# Designing an antibody Fv against the molybdopterin synthase sulfur carrier subunit

The target is the molybdopterin synthase sulfur carrier subunit from Bacteroidota.

Target sequence: MDVILFGISREIVGMKKLTISTAENIQTVGALKQWMKQKYPQIEKLNSLAVAVDSEYADDDQTLVDENEVAIIPPVSGG

Starting Fv, numbered sequentially along each chain: VH: EVKLVESGGGLVQPGGSLRLSCATSGFSYSHMIEAWVRQPPGKALEWLAFILMMKGFYTTDYSASVKGRFTISRDNSQSILYLQMNTLRAEDSATYYCARVEDFSGGDSYWGQGTLVTVSA VL: QVLMTQTPLSLPVSLGDQASISCRSSQSDEDSGGGDELEWYLQKPGQSPKLLIYKTSKRASGVPDRFSGSGSGTDFTLKISRVEAEDLGVYYCFQDGPTGYTFGGGTKLEIK

The predicted pose of the binder on its target:
């Protein structure tokens, strides 16, 4: 599963696009957020994250499949 | 029909300020990926800035050439993208385009017709 | 500091010829997960740019199949299998590269 990163999340992860192995068994947006926070602890310092799936905002319970295009949009300070 | 229209270009002195507007219409507003790109006469395109907005979240990014001098912003109630340009220099003289990208991976894009900015004494 | 170098700067062709345009990045972005985000634009005289190719090889909506993109790492190519009069203009590559978003310097396609 490929995850596109923007803004501060790109800086924290050090990648423009993160490829997550199918062995991680990430099945929902919420599971992805938890995996990200565990793998990259500095992500927890952000107030919140938005996730887009196939160019649409996605709630935590939305199911993920390998064909999805996933993007992380970090919060904006002072926004 | 999808449409972008830039305005606000003109003649300005070095050190001056100018705000460009880009009226957008005909788009879905579930997310917005919008950018400013400039082109000096007879020269290559130069990307300047983008704004990405979705559900109250947003992020911006700037090229090194304009960071600290230019600010991208959007008024969603009016569907207008802005570029505030401060501390203008002769090398900022160009046609300025706004653009909108429909997919996060850059699939479909739409461009305005451009507005000319001339920085000269 | 990433430079996107396009060659040739000018490409005169006859109608029906194959054309090939090169775009080279001074740094690879494969180490940051990139390498497939290169785009090609056509700017016809007096017009705004139009997207032709995204993700290195995917044609944008309405783009004829005579346009094809390829490449990886630092080297990318746009090919036009049979040049038509409507293909005149300046071609730009564009990448979200290792140090930011960058256009190439442009390649002017001219019909003899």
């Amino acid at each position: 599963m490929d995850v596109i990163l923007f803004g501060i999340s790109r800086e924290i992860v050090g990648m423009k696009k993160l490829t997550i192995s199918t062995a991680e068994n990430i099945q929902t947006v919420g599971a992805l957020k938890q995996w990200m926070k565990q793998k990259y602890p500095q992500i927890e310092k952000l107030n919140s994250l938005a996730v887009a799936v196939d160019s649409e905002y996605a709630d935590d319970d939305q199911t993920l499949v390998d064909e999805n295009e996933v993007a992380i949009i970090p919060p904006v300070s002072g926004g | 029909e999808v449409k972008l229209v830039e305005s606000g270009g003109g003649l300005v002195q070095p050190g001056g300020s100018l705000r460009l507007s880009c009226a957008t219409s005909g788009f879905s507003y579930s997310h917005m990926i919008e950018a400013w790109v400039r082109q000096p006469p007879g020269k290559a395109l130069e990307w300047l800035a983008f704004i990405l907005m979705m559900k109250g979240f947003y992020t911006t990014d700037y090229s090194a050439s304009v960071k600290g001098r230019f600010t991208i912003s959007r008024d969603n109630s009016q569907s207008i993208l802005y570029l505030q340009m401060n501390t203008l220099r002769a090398e900022d003289s160009a046609t300025y385009y706004c653009a909108r990208v429909e997919d996060f991976s850059g699939g479909d894009s739409y461009w305005g017709q451009g507005t000319l900015v001339t920085v000269s004494a | 500091q990433v430079l996107m170098t396009q060659t040739p700067l000018s490409l005169p062709v006859s109608l029906g010829d194959q054309a090939s345009i090169s775009c080279r990045s001074s740094q690879s972005d494969e180490d940051s997960g990139g390498g497939d985000e290169l785009e090609w634009y056509l700017q016809k005289p007096g017009q705004s740019p139009k997207l032709l190719i995204y993700k290195t090889s995917k044609r944008a909506s309405g783009v004829p199949d005579r346009f094809s993109g390829s490449g990886s790492g630092t080297d990318f190519t746009l090919k036009i299998s049979r040049v038509e009069a409507e293909d005149l203009g300046v071609y730009y590559c564009f990448q979200d590269g290792p140090t930011g978003y960058t256009f190439g310097g442009g390649t002017k396609l001219e019909i003899k």

All structures and binding outcomes here are computed predictions, not measurements.

## Trial 1: light E37D

Let's talk about light E37D. It leaves predicted binding about the same as in the parent, meaning the best design so far. Light Glu37 forms a salt bridge with target Lys17, which the shorter Asp gives up. The bridge from light Lys55 to target Glu69 also disappears. Neither seems essential here, but the swap gains nothing and is dropped.

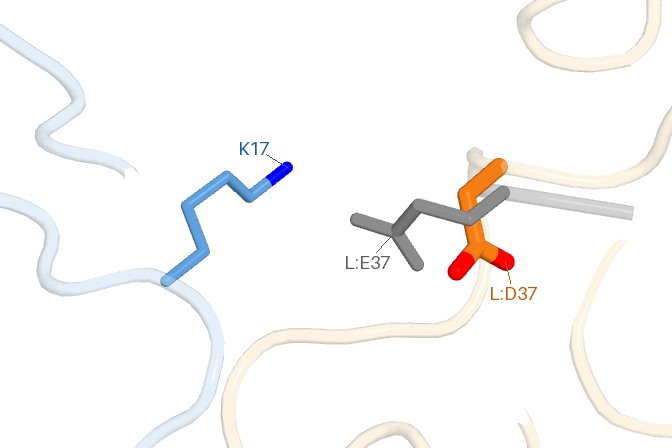
Light E37D near target Lys17, with the old side chain in gray, the new one in orange and the target in blue. Dashes in these pictures mark polar contacts in a single prediction; a bond that most other predictions lack is treated as absent in the text.

## Trial 2: heavy L52W and S105D

The predicted affinity conferred by heavy L52W and S105D trails far behind the parent's. Heavy Leu52 rests against target Phe6 and Ile73, and heavy Ser105 hydrogen-bonds to target Glu69. The variant cannot be placed reliably on the target. Trp may be too bulky, Asp may repel the glutamate, or both. We keep the parent.

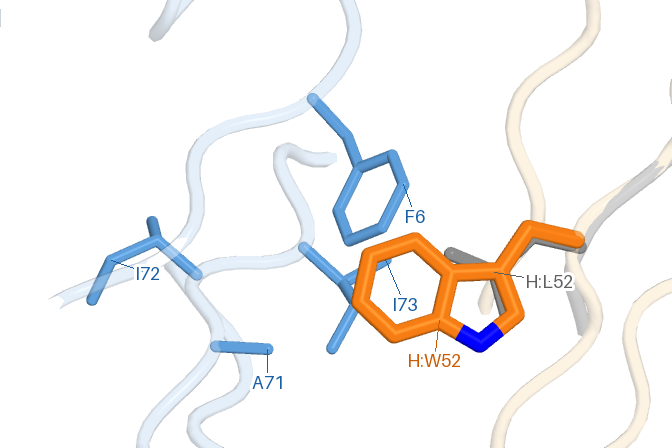
Heavy L52W laid onto the parent's pose, with target Phe6, Ala71, Ile72 and Ile73.

## Trial 3: light Y101L

The modelled interface with light Y101L is likely about as good as the parent's. Light Tyr101 only grazes target Phe6 and Arg10, and Leu makes no lasting contact. The ring probably contributes little, and the parent stays.

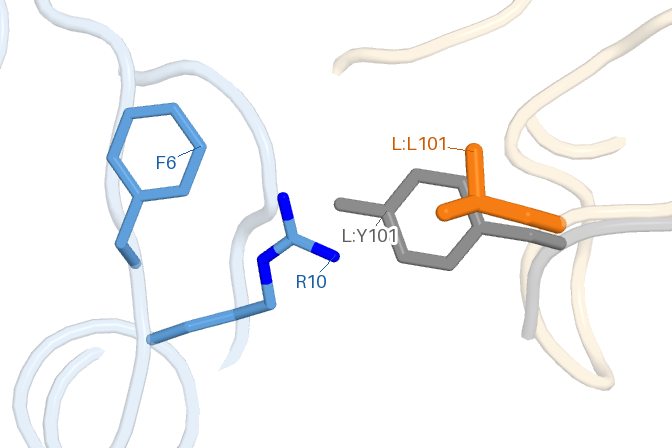
Light Y101L with target Phe6 and Arg10.

## Trial 4: light D31G

Taken alone, the light D31G variant may well bind as tightly as the parent, according to the prediction. Asp and Gly both merely brush target Met15, so there is apparently little to lose by removing the side chain. The swap is not kept.

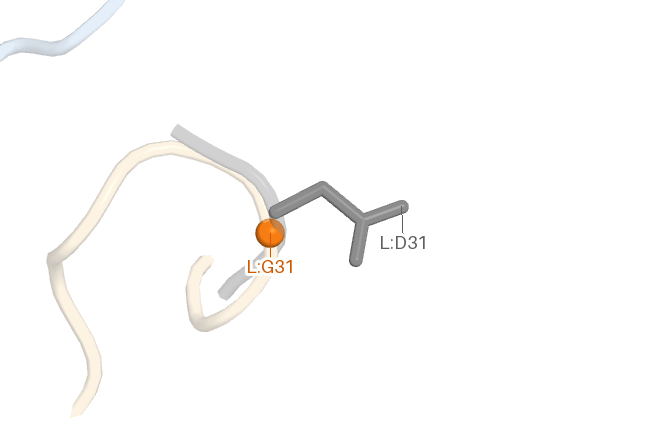
Light D31G, with no target residue close enough to be drawn.

## Trial 5: heavy Y58S and D108Y, light G33D

Now consider heavy Y58S and D108Y with light G33D. Together they make little difference to predicted binding. Heavy Tyr58 lies against target Val76 and Gly79, whereas Ser only skims target Ile73 through Val76. Heavy position 108 has no stable contact either way, and light position 33 stays at the fringe near target Lys17.

Heavy Thr59 gains contact with target Phe6, while light Ser32 loses its backbone hydrogen bond with target Lys16. Gains and losses may cancel, and the parent stays.

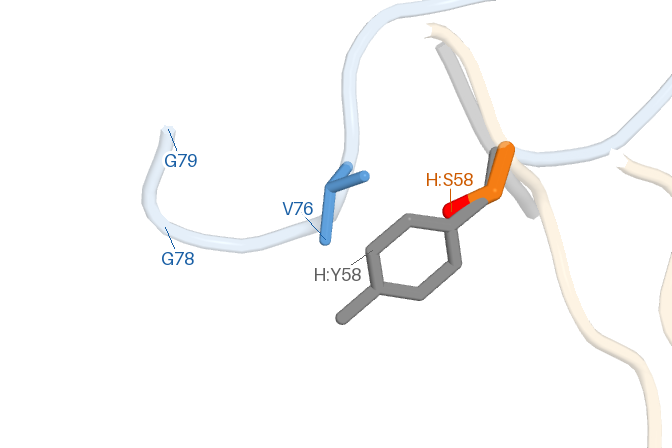
Heavy Y58S with target Val76, Gly78 and Gly79.

## Trial 6: heavy T59L and F104V, light D96W

The computed affinity with heavy T59L, heavy F104V and light D96W falls far below the parent's. Heavy Thr59 makes only glancing contacts, but heavy Phe104 covers a hydrophobic patch of target Phe6, Ala52, Ala71 and Ile73. Light Asp96 forms a salt bridge with target Arg10 and a backbone hydrogen bond to target Lys16.

No dependable pose emerges for the variant. Reduced hydrophobic cover and the lost charge pair are both plausible causes, and all three swaps are dropped.

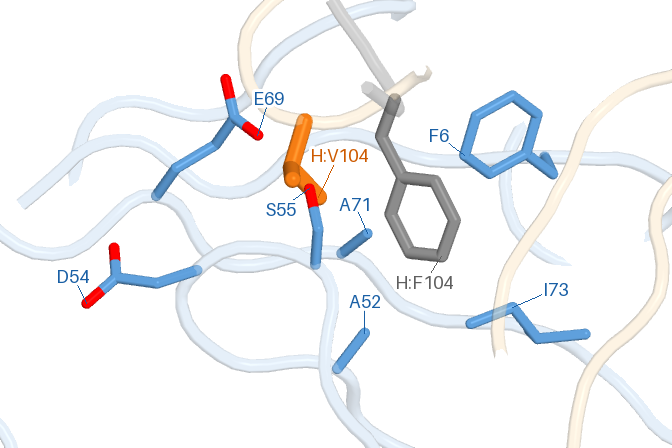
Heavy F104V laid onto the parent's pose, near target residues including Phe6, Ala52, Ala71 and Ile73.

## Trial 7: heavy F104Y and S105D, light G33V

The modelled interface with heavy F104Y, heavy S105D and light G33V is likely far worse than the parent's. The variant's placement is uncertain, so we reason from the old contacts. Tyr brings a hydroxyl to the hydrophobic patch, Asp brings negative charge toward target Glu69, and Val replaces a glycine that grazes target Met15 and Lys17. Heavy S105D now features in two large losses, which makes it suspect, though neither isolates it. The parent stays.

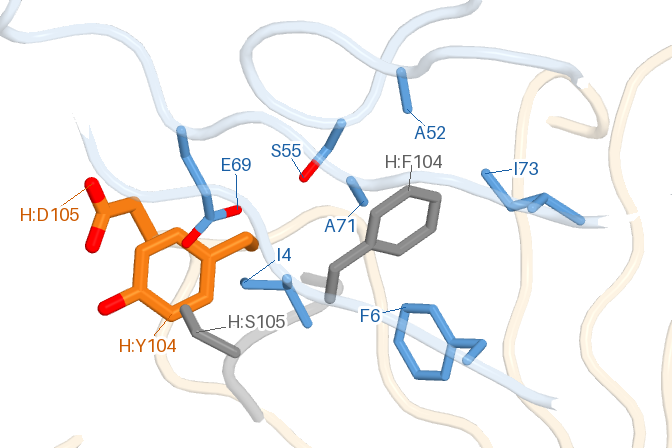
Heavy F104Y and S105D laid onto the parent's pose, near target residues including Phe6, Glu69, Ala71 and Ile73.

## Trial 8: light G33M, G34R and D96S

The variant with light G33M, G34R and D96S may well bind less tightly than the parent, by prediction. Both glycines sit at the edge of the interface, while light Asp96 pairs with target Arg10. Neutral Ser cannot keep that salt bridge, and replacing glycines may also restrict their loop. Without a trustworthy pose these remain inferences. None of the swaps is kept.

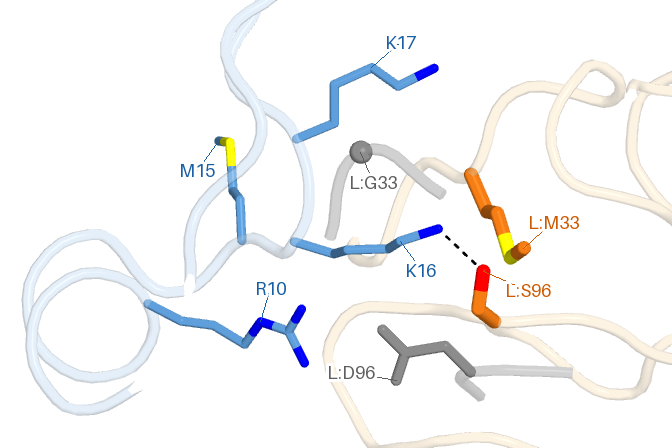
Light D96S and G33M with target Arg10, Met15, Lys16 and Lys17.

## Trial 9: heavy M54I, light Y101R

Let's talk about heavy M54I with light Y101R. The pair is predicted to help binding. Heavy Met54 touches target Ala50, Ala52, Tyr57 and Ile73, and Ile keeps only the last two. Light Arg101 puts a positive charge near target Arg10, normally a penalty. Elsewhere, heavy Thr59 gains target Phe6 and heavy Tyr58 loses target Gly79.

These contacts do not readily explain the gain, although Ile has less flexibility to lose on binding than Met. Both swaps enter the new parent.

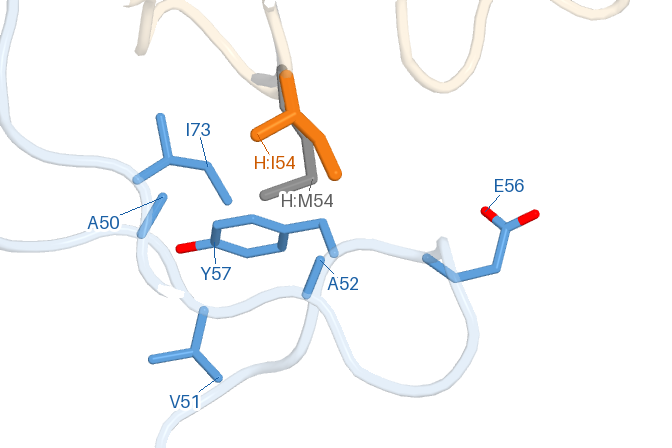
Heavy M54I near target residues including Ala50, Ala52, Tyr57 and Ile73.

## Trial 10: heavy Y29K

The expected affinity conferred by heavy Y29K roughly equals the parent's. Tyr has no persistent target contact, and Lys only just reaches target Ser55 and Glu56. Light Ser32 adds a backbone hydrogen bond with target Lys17, to no evident benefit. The parent is unchanged.

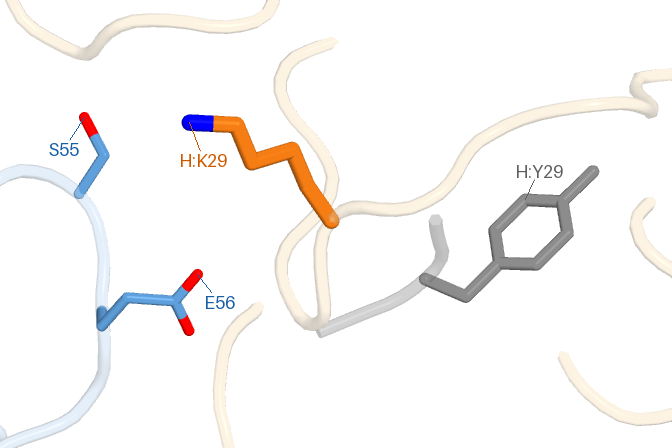
Heavy Y29K with target Ser55 and Glu56, the old binder laid onto the new pose.

## Trial 11: heavy H31F, L52T and I54V

The modelled interface with heavy H31F, L52T and I54V is likely better than the parent's. Heavy His31 touches target Ser55 and hydrogen-bonds to its backbone. Phe bonds there through its own backbone and extends the packing to target Phe6 and Ala52. Heavy Thr52 keeps target Phe6 but releases Ile73, while heavy Val54 adds target Ala52.

Heavy Ile33, Thr59 and Phe104 also gain target Phe6, Gly7 and Ile4, respectively. One larger side chain and two smaller ones may fit this hydrophobic surface better, but the credit belongs to the set. All three are carried forward.

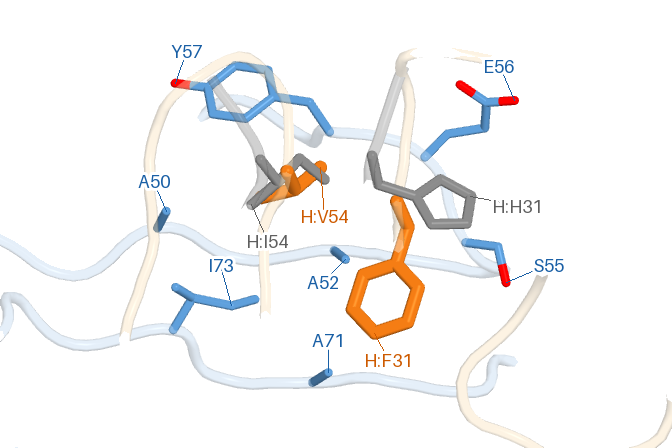
Heavy I54V and H31F near target residues including Ala52, Ser55, Tyr57 and Ile73.

## Trial 12: heavy F31H and F104N

The variant with heavy F31H and F104N may well bind far less tightly than the parent, the prediction suggests. In the parent, heavy Phe31 covers target Phe6, Ala52 and Ser55, and heavy Phe104 now lies against target Ile4, Ser55, Glu69, Val70 and Ala71. The variant finds no convincing pose. Two polar replacements probably suit this largely nonpolar surface poorly, and both are dropped.

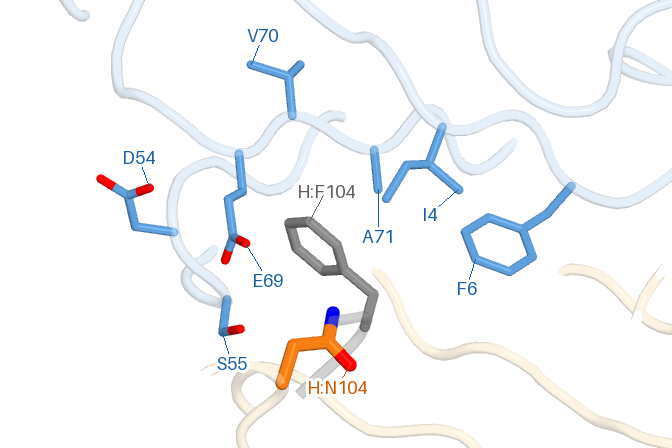
Heavy F104N laid onto the parent's pose, near target residues including Ile4, Ser55, Glu69, Val70 and Ala71.

## Trial 13: heavy F104I

Let's turn to heavy F104I. It helps predicted binding. Ile keeps the ring's contacts with target Ile4, Ser55, Glu69, Val70 and Ala71, and adds packing against target Ala52 and a backbone hydrogen bond to target Ser55. This single swap shows that the site needs no aromatic ring in this parent. A compact hydrophobic side chain may let the loop settle closer. The variant becomes the parent.

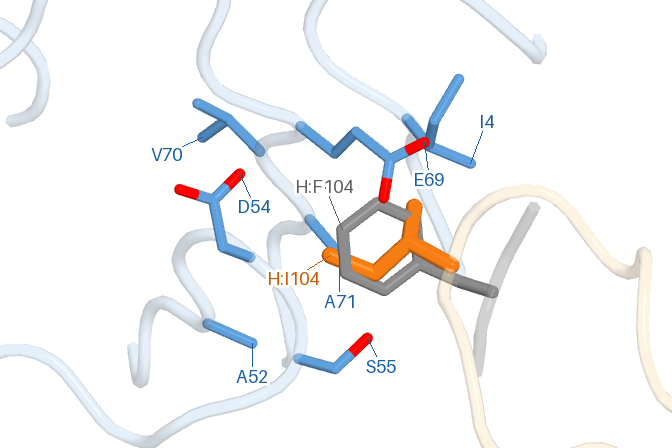
Heavy F104I near target residues including Ile4, Ala52, Ser55 and Ala71.

## Trial 14: heavy I104A, light S32N

The predicted affinity conferred by heavy I104A and light S32N trails the parent's by a wide margin. Of the contacts made by heavy Ile104, Ala retains only target Ile4. Light Asn32 loses the backbone bond with target Lys17 but engages target Lys16 more fully. Heavy Val54 loses target Ala52, and heavy Phe57 shifts from target Tyr57 toward Ser48 and Leu49. The likeliest cause is that Ala is too small, though the light swap may contribute. The parent stays.

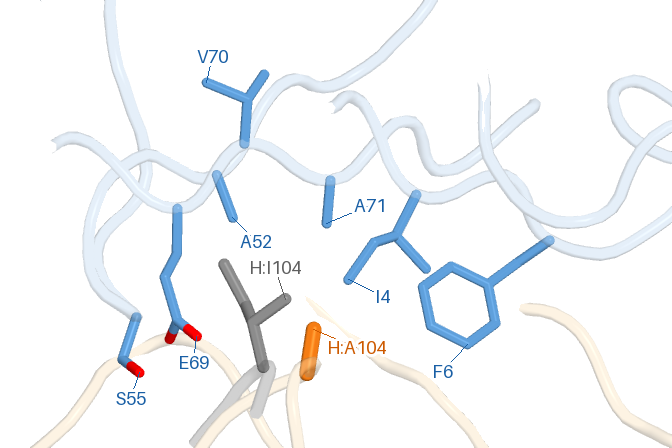
Heavy I104A near target residues including Ile4, Ala52, Ser55 and Ala71.

## Trial 15: heavy Y58S, light G33N and E37D

The modelled interface with heavy Y58S, light G33N and light E37D is likely far worse than the parent's. Heavy Ser58 gives up firm contact with target Val76. Light Asn33 gains a hydrogen bond to target Thr19, and the salt bridge from light position 37 moves from target Lys17 to Lys16. Light Ser32 loses its backbone bond with target Lys16, while heavy Val54 and Phe57 lose target Ala52 and Tyr57, respectively.

Heavy Y58S and light E37D were each tolerated in trials on the starting design, so the loss may reflect light G33N, the combination or the changed parent. None is kept.

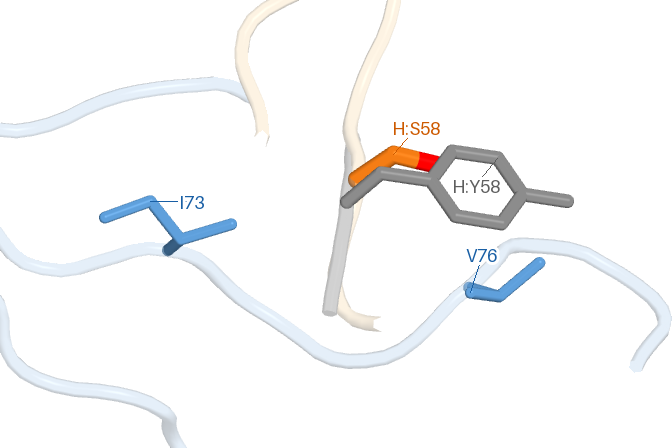
Heavy Y58S with target Ile73 and Val76.

## The final design: heavy H31F, L52T, M54V and F104I, light Y101R

The best design comes from trial 13. It is predicted to bind far better than the start, with moderate confidence in the modelled interface.

Final Fv: VH: EVKLVESGGGLVQPGGSLRLSCATSGFSYSFMIEAWVRQPPGKALEWLAFITMVKGFYTTDYSASVKGRFTISRDNSQSILYLQMNTLRAEDSATYYCARVEDISGGDSYWGQGTLVTVSA VL: QVLMTQTPLSLPVSLGDQASISCRSSQSDEDSGGGDELEWYLQKPGQSPKLLIYKTSKRASGVPDRFSGSGSGTDFTLKISRVEAEDLGVYYCFQDGPTGRTFGGGTKLEIK

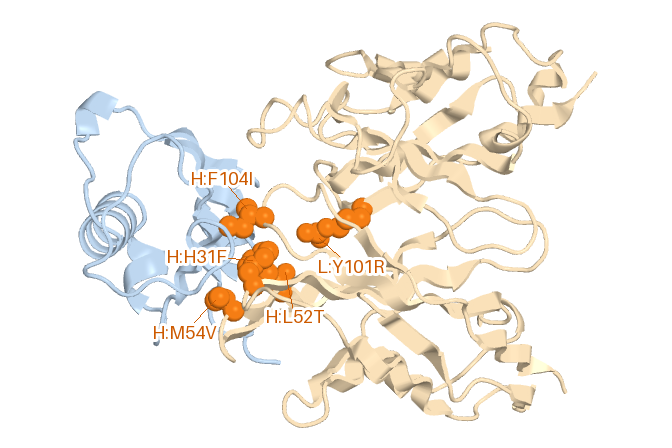
The whole final complex, with the target in pale blue, the binder in pale orange and side chains that differ from the start as orange spheres.

The predictions favor a heavy chain that covers target Ile4, Phe6, Ala52, Tyr57, Ala71 and Ile73 with well-fitted hydrophobic side chains. Ile at heavy 104 has the most direct support. Phe at heavy 31 is favored together with the compact Thr52 and Val54, while heavy Phe50, Phe57 and Tyr58 supply further aromatic packing.

Around this core, the favored designs keep hydrogen bonds from heavy Ser30 and Ser105 to target Glu56 and Glu69, respectively. The acidic light Asp29, Glu37 and Asp96 pair with target Lys16, Lys17 and Arg10, in that order.

The predictions argue against tiny or polar residues at heavy 104, great bulk at heavy 52, negative charge at heavy 105 and removal of the acid at light 96, though each warning rests on combined swaps. They also caution against assuming that a swap tolerated in one parent is safe in another.